The target is 3-hydroxyisobutyryl-CoA hydrolase from sunflower (Helianthus annuus), or possibly one domain of it. The site is a largely helical surface of aliphatic and aromatic side chains, edged by loops and charged groups.

Target sequence: MTRLDMINQCFCGESCEEILFSLEHLATQVQEKWVIDAITSMKSANPLGLKIFLRTIREGRSKNIEQCLETEYIAISNLIAGKISHNYYEGARAMLIDKDKKPQWVPSKLEDVTEEMVAKCFSRSFTEDDDWLPLQLPTKTSGTHVGASKL

The starting design is a helical minibinder of 77 residues: MFEFFKNMSKEEIIEFLKEEIKRGYVSFLFTVEEYMIILLSSFSEEEKKEILKNKEKNKKKIIKILKKIITELASSL

Here is the predicted structure of the unmutated complex.
């Protein structure tokens, strides 16, 4: 079985939890460093971030690059605003400021990340402060647009 | 990946991201904590500490930088 075949089998799962389970099962069958590294990486990562990541990849399959960039802008903006958690700042604290490399995620477990939390990251809600208006991206050679919504 | 970015300038990071997009690694590289590293890369250590201490005061500044980076990436396509 090739490395690509193993990757496709593990990462076809419906959820982050299923993907991690598949990787752990594979690790009992093969002695591959990349499998161990993937498991270690997923277990240490921001659990909310993993679920946002998976949703963005899956939805991105039906989007052009401008739509994907707008989606990332929305998600990152909501995370920076602290609407769901402060994990974005905790990551920066652990890696850039205190440099202890021991971020304390909230929630700390994948199973504690709810669908409501993930959906909130992609919300296009505006505050009283219109500085949050959706990004209007330039359109050049591609015929595909992601426009700003009406007021 | 995280260690990779901390010694790069903002311009070097943008060029790296353009190459990843060309390779078909689309969209989600930047929704995780590494994006905060990119967003804070031009600030001094003192400024980073102030930003983390006063999140509500500084969130708009960070979002304005995010807008600039994404707009620049989009215009390069």
């Amino acid at each position: 079985m090739t490395r690509l075949d193993m990757i496709n089998q593990c990462f076809c799962g419906e959820s982050c939890e299923e993907i991690l389970f598949s990787l752990e099962h594979l690790a009992t069958q093969v002695q591959e460093k990349w499998v161990i590294d993937a498991i270690t990486s997923m277990k240490s990562a921001n659990p909310l971030g993993l679920k946002i990541f998976l949703r963005t990849i899956r939805e991105g399959r039906s989007k052009n690059i401008e739509q994907c960039l707008e989606t990332e802008y929305i998600a990152i903006s909501n995370l920076i605003a602290g609407k769901i958690s402060h994990n974005y700042y905790e990551g920066a604290r652990a890696m850039l400021i205190d440099k202890d490399k021991k971020p304390q995620w909230v929630p700390s477990k994948l199973e504690d990340v709810t669908e409501e939390m993930v959906a909130k990251c992609f919300s296009r809600s505006f505050t009283e402060d219109d500085d949050w208006l959706p990004l209007q991206l330039p359109t050049k050679t591609s015929g595909t647009h992601v426009g700003a919504s009406k007021l | 990946m995280f260690e990779f970015f901390k010694n790069m300038s903002k311009e070097e990071i943008i060029e790296f991201l353009k190459e990843e997009i060309k390779r078909g690694y689309v969209s989600f590289l930047f929704t995780v904590e590494e994006y905060m590293i990119i967003l804070l890369s031009s600030f001094s250590e003192e400024e980073k500490k102030e930003i983390l201490k006063n999140k509500e005061k500084n969130k708009k500044k960070i979002i304005k930088i995010l807008k600039k980076i994404i707009t620049e990436l989009a215009s390069s396509l």

Every structure and binding outcome described here is computed rather than measured.

## Variant 1: F2W/K67Y

The binder's Phe2 rests on target Met95 and Leu96, while its Lys67 lies against target Tyr73 and Leu135 and hydrogen-bonds to the Asp131 backbone. With both replaced, the prediction is about level with the starting design, which remains the running best. Trp2 keeps only Met95, and Tyr67 adds target Leu133 and moves its hydrogen bond to the Gln136 backbone. Gains and losses may cancel.

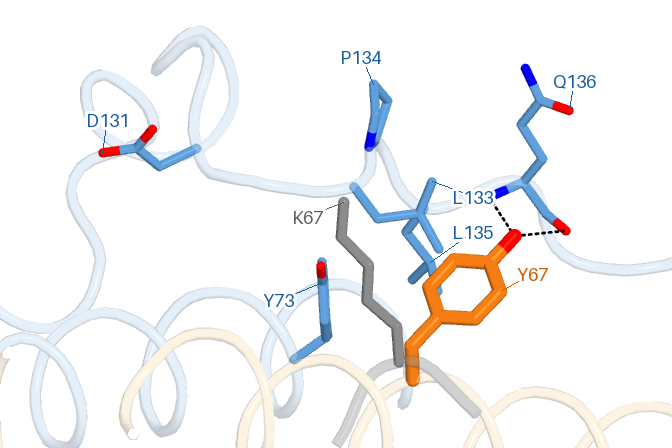
K67Y near target Tyr73, Leu133, Leu135 and Gln136, with the old side chain gray, the new one orange and target residues blue. Only one of the repeated predictions is pictured each time, with dashes for its possible hydrogen bonds; the text goes by what most predictions agree on, which may be fewer bonds.

## Variant 2: L66V

Leu66, in the binder's fifth helix, contacts target Tyr73 and Ile76. The valine variant is predicted to bind more weakly. Val66 retains Ile76 but loses Tyr73, probably because the shorter side chain cannot span both.

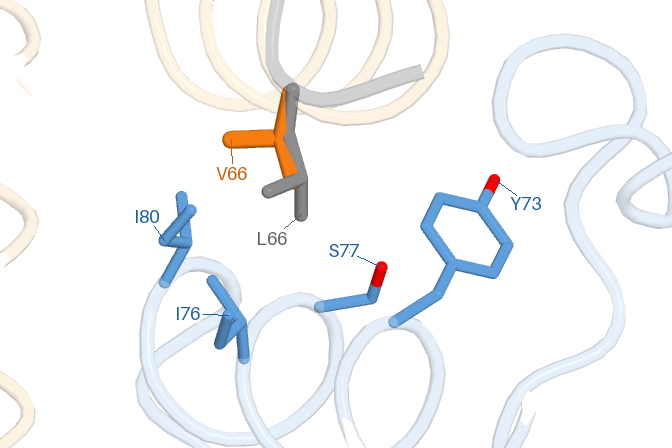
L66V beside target Tyr73 and Ile76.

## Variant 3: F30L

The binder's loop residue Phe30 has no consistent target contact. Leucine comes out ahead in the prediction, giving a new running best. A backbone hydrogen bond to target Glu72 now comes from Leu30 instead of binder Phe28, while binder Thr31 and Val32 gain target Phe53 and Leu79, respectively. The smaller side chain may let the loop settle more closely.

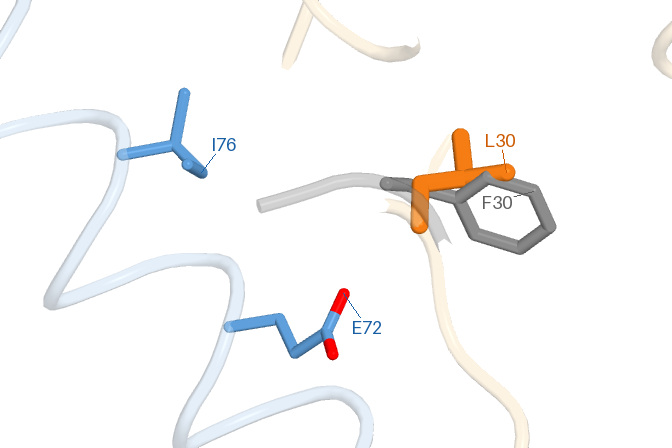
F30L near target Glu72 and Ile76.

## Variant 4: M36T

From the binder's third helix, Met36 reaches target Tyr88, Gly91, Ala92 and Leu96. This variant falls behind the running best in the prediction. Thr36 keeps only Tyr88 and Ala92, and the lost nonpolar contact is a plausible cost in this setting.

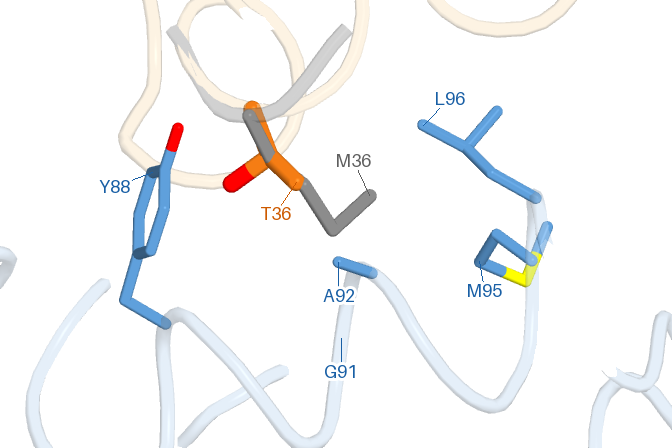
M36T among target Tyr88, Gly91, Ala92 and Leu96.

## Variant 5: I62Q/T71E

In the binder's fifth helix, Ile62 sits on target Ile80, and Thr71 grazes target Leu135. The pair is predicted to bind more tightly and is carried forward. Gln62 keeps Ile80 and hydrogen-bonds to target Tyr88 and Tyr89. Glu71 lies along target Leu135 and Gln136, hydrogen-bonding to the latter's backbone. Both side chains offer a short carbon stretch for packing and a polar tip, so either could explain the gain.

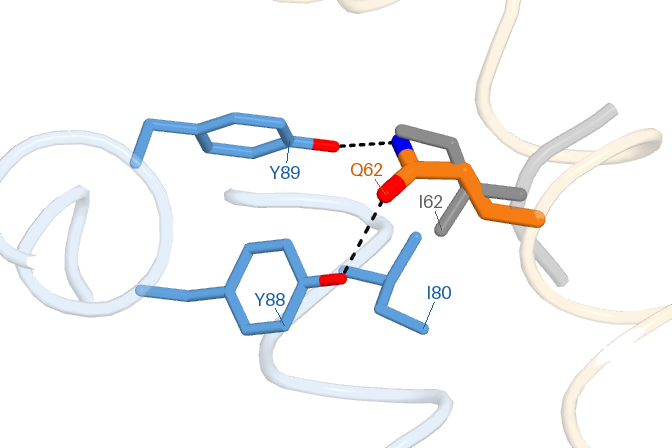
I62Q with target Ile80, Tyr88 and Tyr89.

## Variant 6: M36T/L52V

The binder's Met36 covers target Tyr88, Gly91, Ala92 and Leu96, and its Leu52 meets target Tyr89, Arg93 and Ile97. Shortening both puts the design far behind in the prediction. Thr36 again holds only Tyr88 and Ala92, and Val52 only Ile97. Together they probably leave this target helix poorly covered, though the share due to L52V is uncertain.

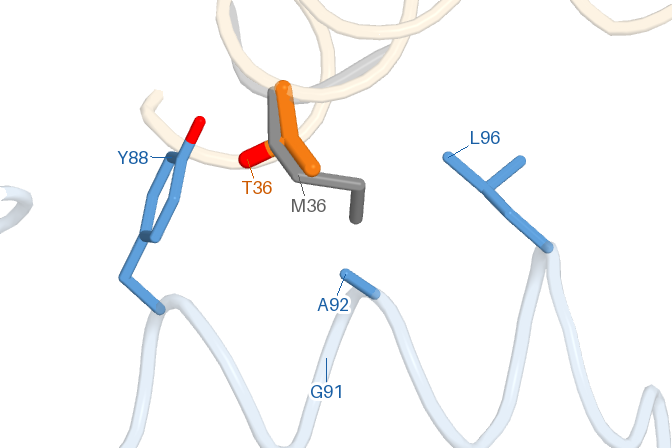
M36T facing target Tyr88, Gly91, Ala92 and Leu96.

## Variant 7: I37V

The binder's Ile37 only brushes target Leu96. Predicted binding is essentially unchanged with valine, and the running best stands. Val37 makes the same glancing contact, although the binder shifts on the target. The missing methyl group seems to contribute little.

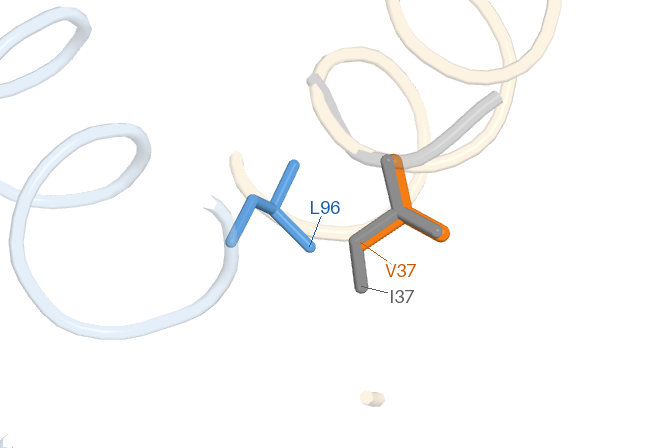
I37V next to target Leu96.

## Variant 8: S27K/L29G/M36T/I70Q

In the binder's loop, Ser27 skims target Ser149, and Leu29 rests on target Thr56, Ile57 and Glu72. Binder Met36 covers the target patch from Tyr88 to Leu96, and binder Ile70 contacts target Leu69, Tyr73 and Leu135. The combination comes out ahead in the prediction and becomes the running best.

Gln70 keeps Tyr73 and Leu135 and hydrogen-bonds to the Leu69 backbone. Lys27 and Gly29 touch the target only lightly, but binder Phe28 gains target Cys68 and Glu72, perhaps because glycine frees the loop. Binder Glu71 loses target Gln136. Thr36 again keeps only Tyr88 and Ala92. Since M36T fared worse alone, the other replacements may offset it, but none can be credited individually.

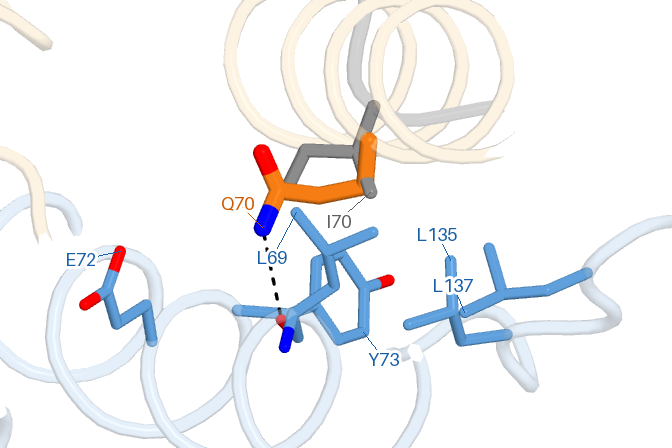
I70Q among target Leu69, Glu72, Tyr73 and Leu135.

## Variant 9: I63K

The binder's Ile63 nestles against target Tyr73, Ser77 and Ile80. With lysine, the design is predicted to bind far more weakly. No reliable placement on the target emerges, possibly because burying a charge in this mostly nonpolar patch is costly.

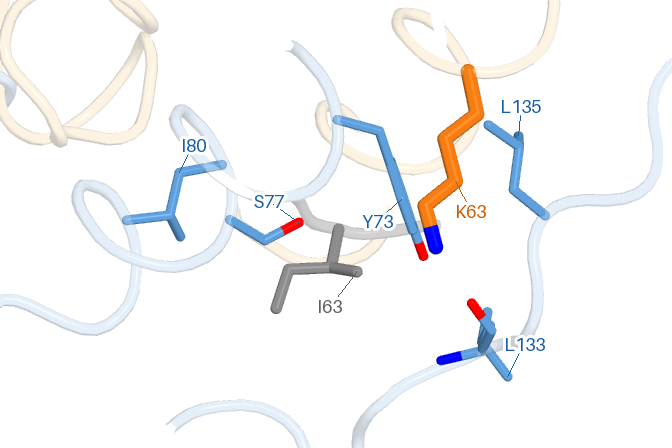
I63K near target Tyr73, Ser77 and Ile80, with the variant superimposed on the earlier design's pose.

## Variant 10: M1N/L30H/Y35M/K64I

The binder's Met1 grazes target Ile7, and its Lys64 lies on target Leu133. Binder Leu30 (through its backbone) and Tyr35 both hydrogen-bond to target Glu72, and Tyr35 also presses against Glu72 and Ile76. The variant lands far behind in the prediction.

The binder shifts, with Asn1 brushing target Leu50 and His30 and Ile64 keeping their predecessors' contacts. Met35, lacking a hydroxyl, retains only Ile76, and binder Phe28 leaves target Leu69 and Glu72. Disruption around Glu72 is a plausible cause, though no replacement is isolated.

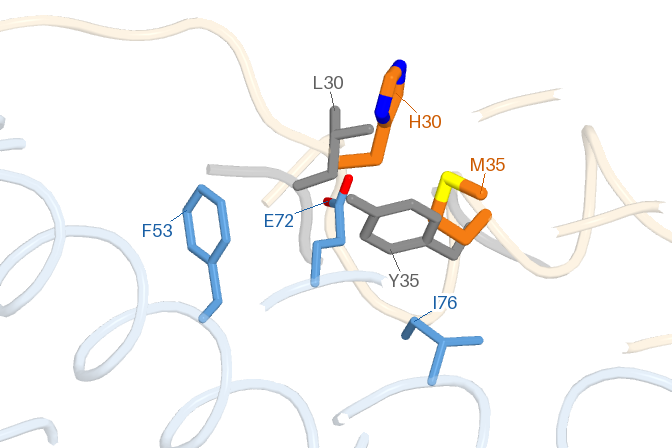
Y35M and L30H near target Phe53, Glu72 and Ile76.

## Variant 11: L40M

Leu40, in the binder's third helix, rests on target Ala92 and Leu96. Methionine is predicted to bind much more weakly. The model cannot place this variant with confidence, so contacts offer no explanation. Leucine's compact, branched shape may matter beyond its hydrophobicity.

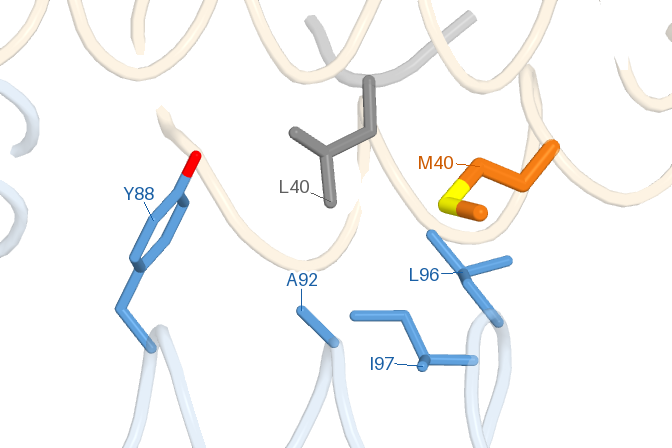
L40M near target Ala92 and Leu96, with the variant overlaid on the earlier design's pose.

## Variant 12: F2K/T31P

The binder's Phe2 and Thr31 both contact target Phe53 in the running best. Replacing them leaves the design far behind in the prediction. The binder moves, and Pro31 keeps Phe53 while Lys2 merely skims target Met95. Lost aromatic packing could be responsible, as could proline's constraint on the loop.

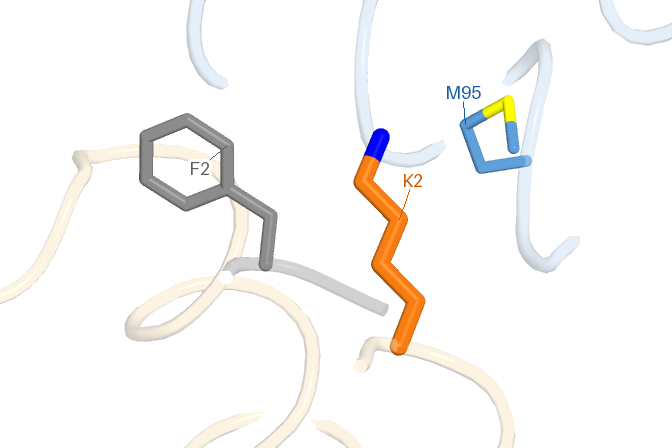
F2K near target Met95, with the old binder laid onto the new pose.

## Variant 13: E3Q/L52I/I63F/L66S

The binder's Glu3 has no lasting target contact, and its Leu52 meets target Tyr89, Arg93 and Ile97. Binder Ile63 and Leu66 share target Tyr73, the former also touching Ser77 and Ile80, the latter Ile76. This variant is predicted to bind far more weakly. No dependable complex is obtained. Phenylalanine may crowd the patch while serine underfills it, but the effects cannot be separated.

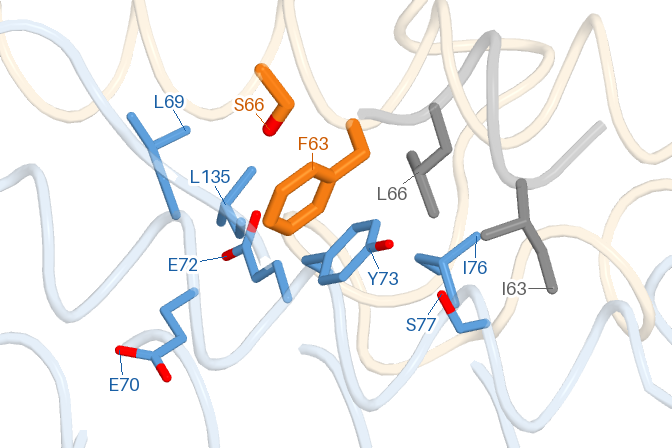
I63F and L66S near target Tyr73, Ile76 and Ser77, with the variant placed on the earlier design's pose.

## Variant 14: F2K

The binder's Phe2, which lies against target Phe53, is now replaced alone. The design comes out far behind in the prediction. Its position on the target is uncertain, but the result shows that lysine is damaging even without T31P. The ring may support the interface, the binder's own fold, or both.

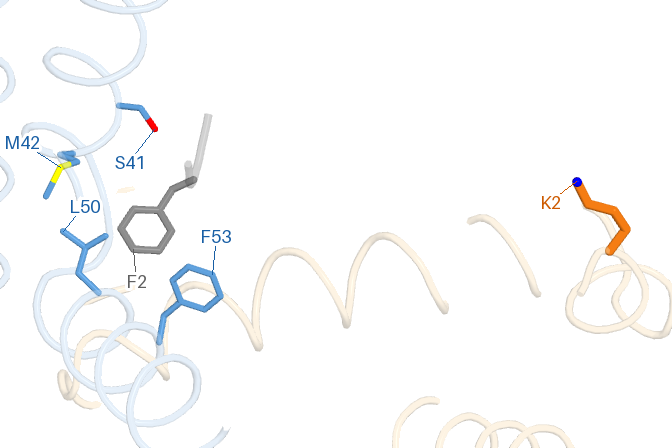
F2K near target Leu50 and Phe53, with the variant superimposed on the earlier design's pose.

## Variant 15: I37M

The binder's Ile37 now sits against target Leu96. With methionine, the design is predicted to bind much more weakly. No trustworthy arrangement is found. Since valine was tolerated in an earlier design, this position may prefer a compact, β-branched side chain.

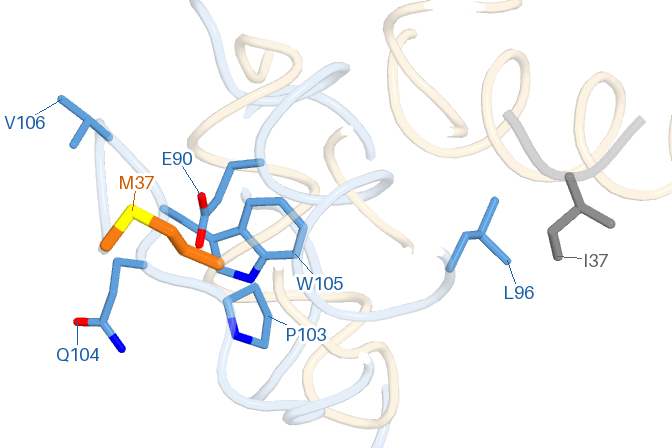
I37M near target Leu96 and Trp105, with the variant overlaid on the earlier design's pose.

## Variant 16: E3I/Y35T/Q62W/K64Y

The binder's Glu3 makes no regular target contact, its Tyr35 engages target Glu72 and Ile76, and its Lys64 touches target Leu133. Binder Gln62 rests on target Ile80 and hydrogen-bonds to Tyr88 and Tyr89. The variant falls far behind in the prediction. It cannot be confidently positioned, and losing the hydrogen bonds of Tyr35 and Gln62 is only one possible reason.

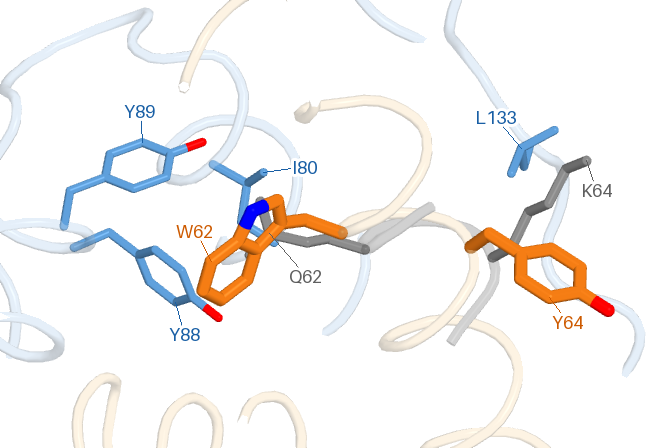
Q62W and K64Y with target Ile80, Tyr88, Tyr89 and Leu133.

## What the target wants

The best design overall is variant 8, carrying S27K/L29G/F30L/M36T/I62Q/I70Q/T71E. It has a confidently modelled interface and comes out far ahead of the starting design in the prediction.

Final sequence: MFEFFKNMSKEEIIEFLKEEIKRGYVKFGLTVEEYTIILLSSFSEEEKKEILKNKEKNKKKQIKILKKIQEELASSL

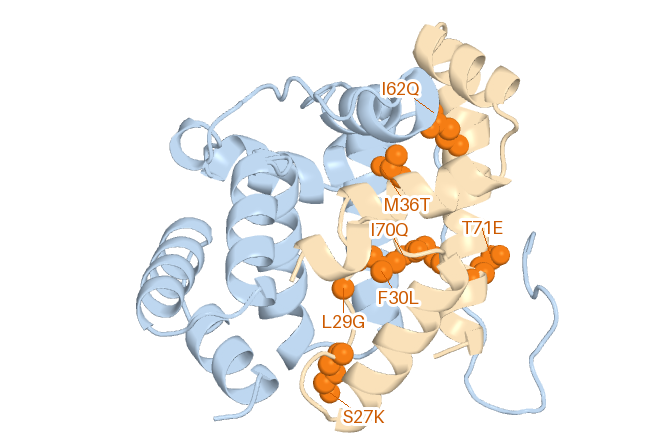
The final complex, with the target pale blue, the binder pale orange and side chains that differ from the start as orange spheres.

The predictions favor well-fitted aliphatic side chains on the target's helices: binder Ile63 and Leu66 over target Tyr73, Ile76 and Ile80, and binder Ile37, Leu40 and probably Leu52 along target Tyr89 to Ile97. They also favor an aromatic residue at binder position 2, near target Phe53.

The favored designs add hydrogen bonds beside this packing. The binder's Leu30 backbone and Tyr35 engage target Glu72, its Gln62 reaches target Tyr88 and Tyr89, and its Gln70 meets the target's Leu69 backbone. Evidence for these side chains comes from combined replacements, except for leucine over phenylalanine at position 30.

The predictions argue against lysine at binder positions 2 and 63, methionine at 37 and 40, and shortening Leu66. Threonine at 36 succeeds only alongside other changes.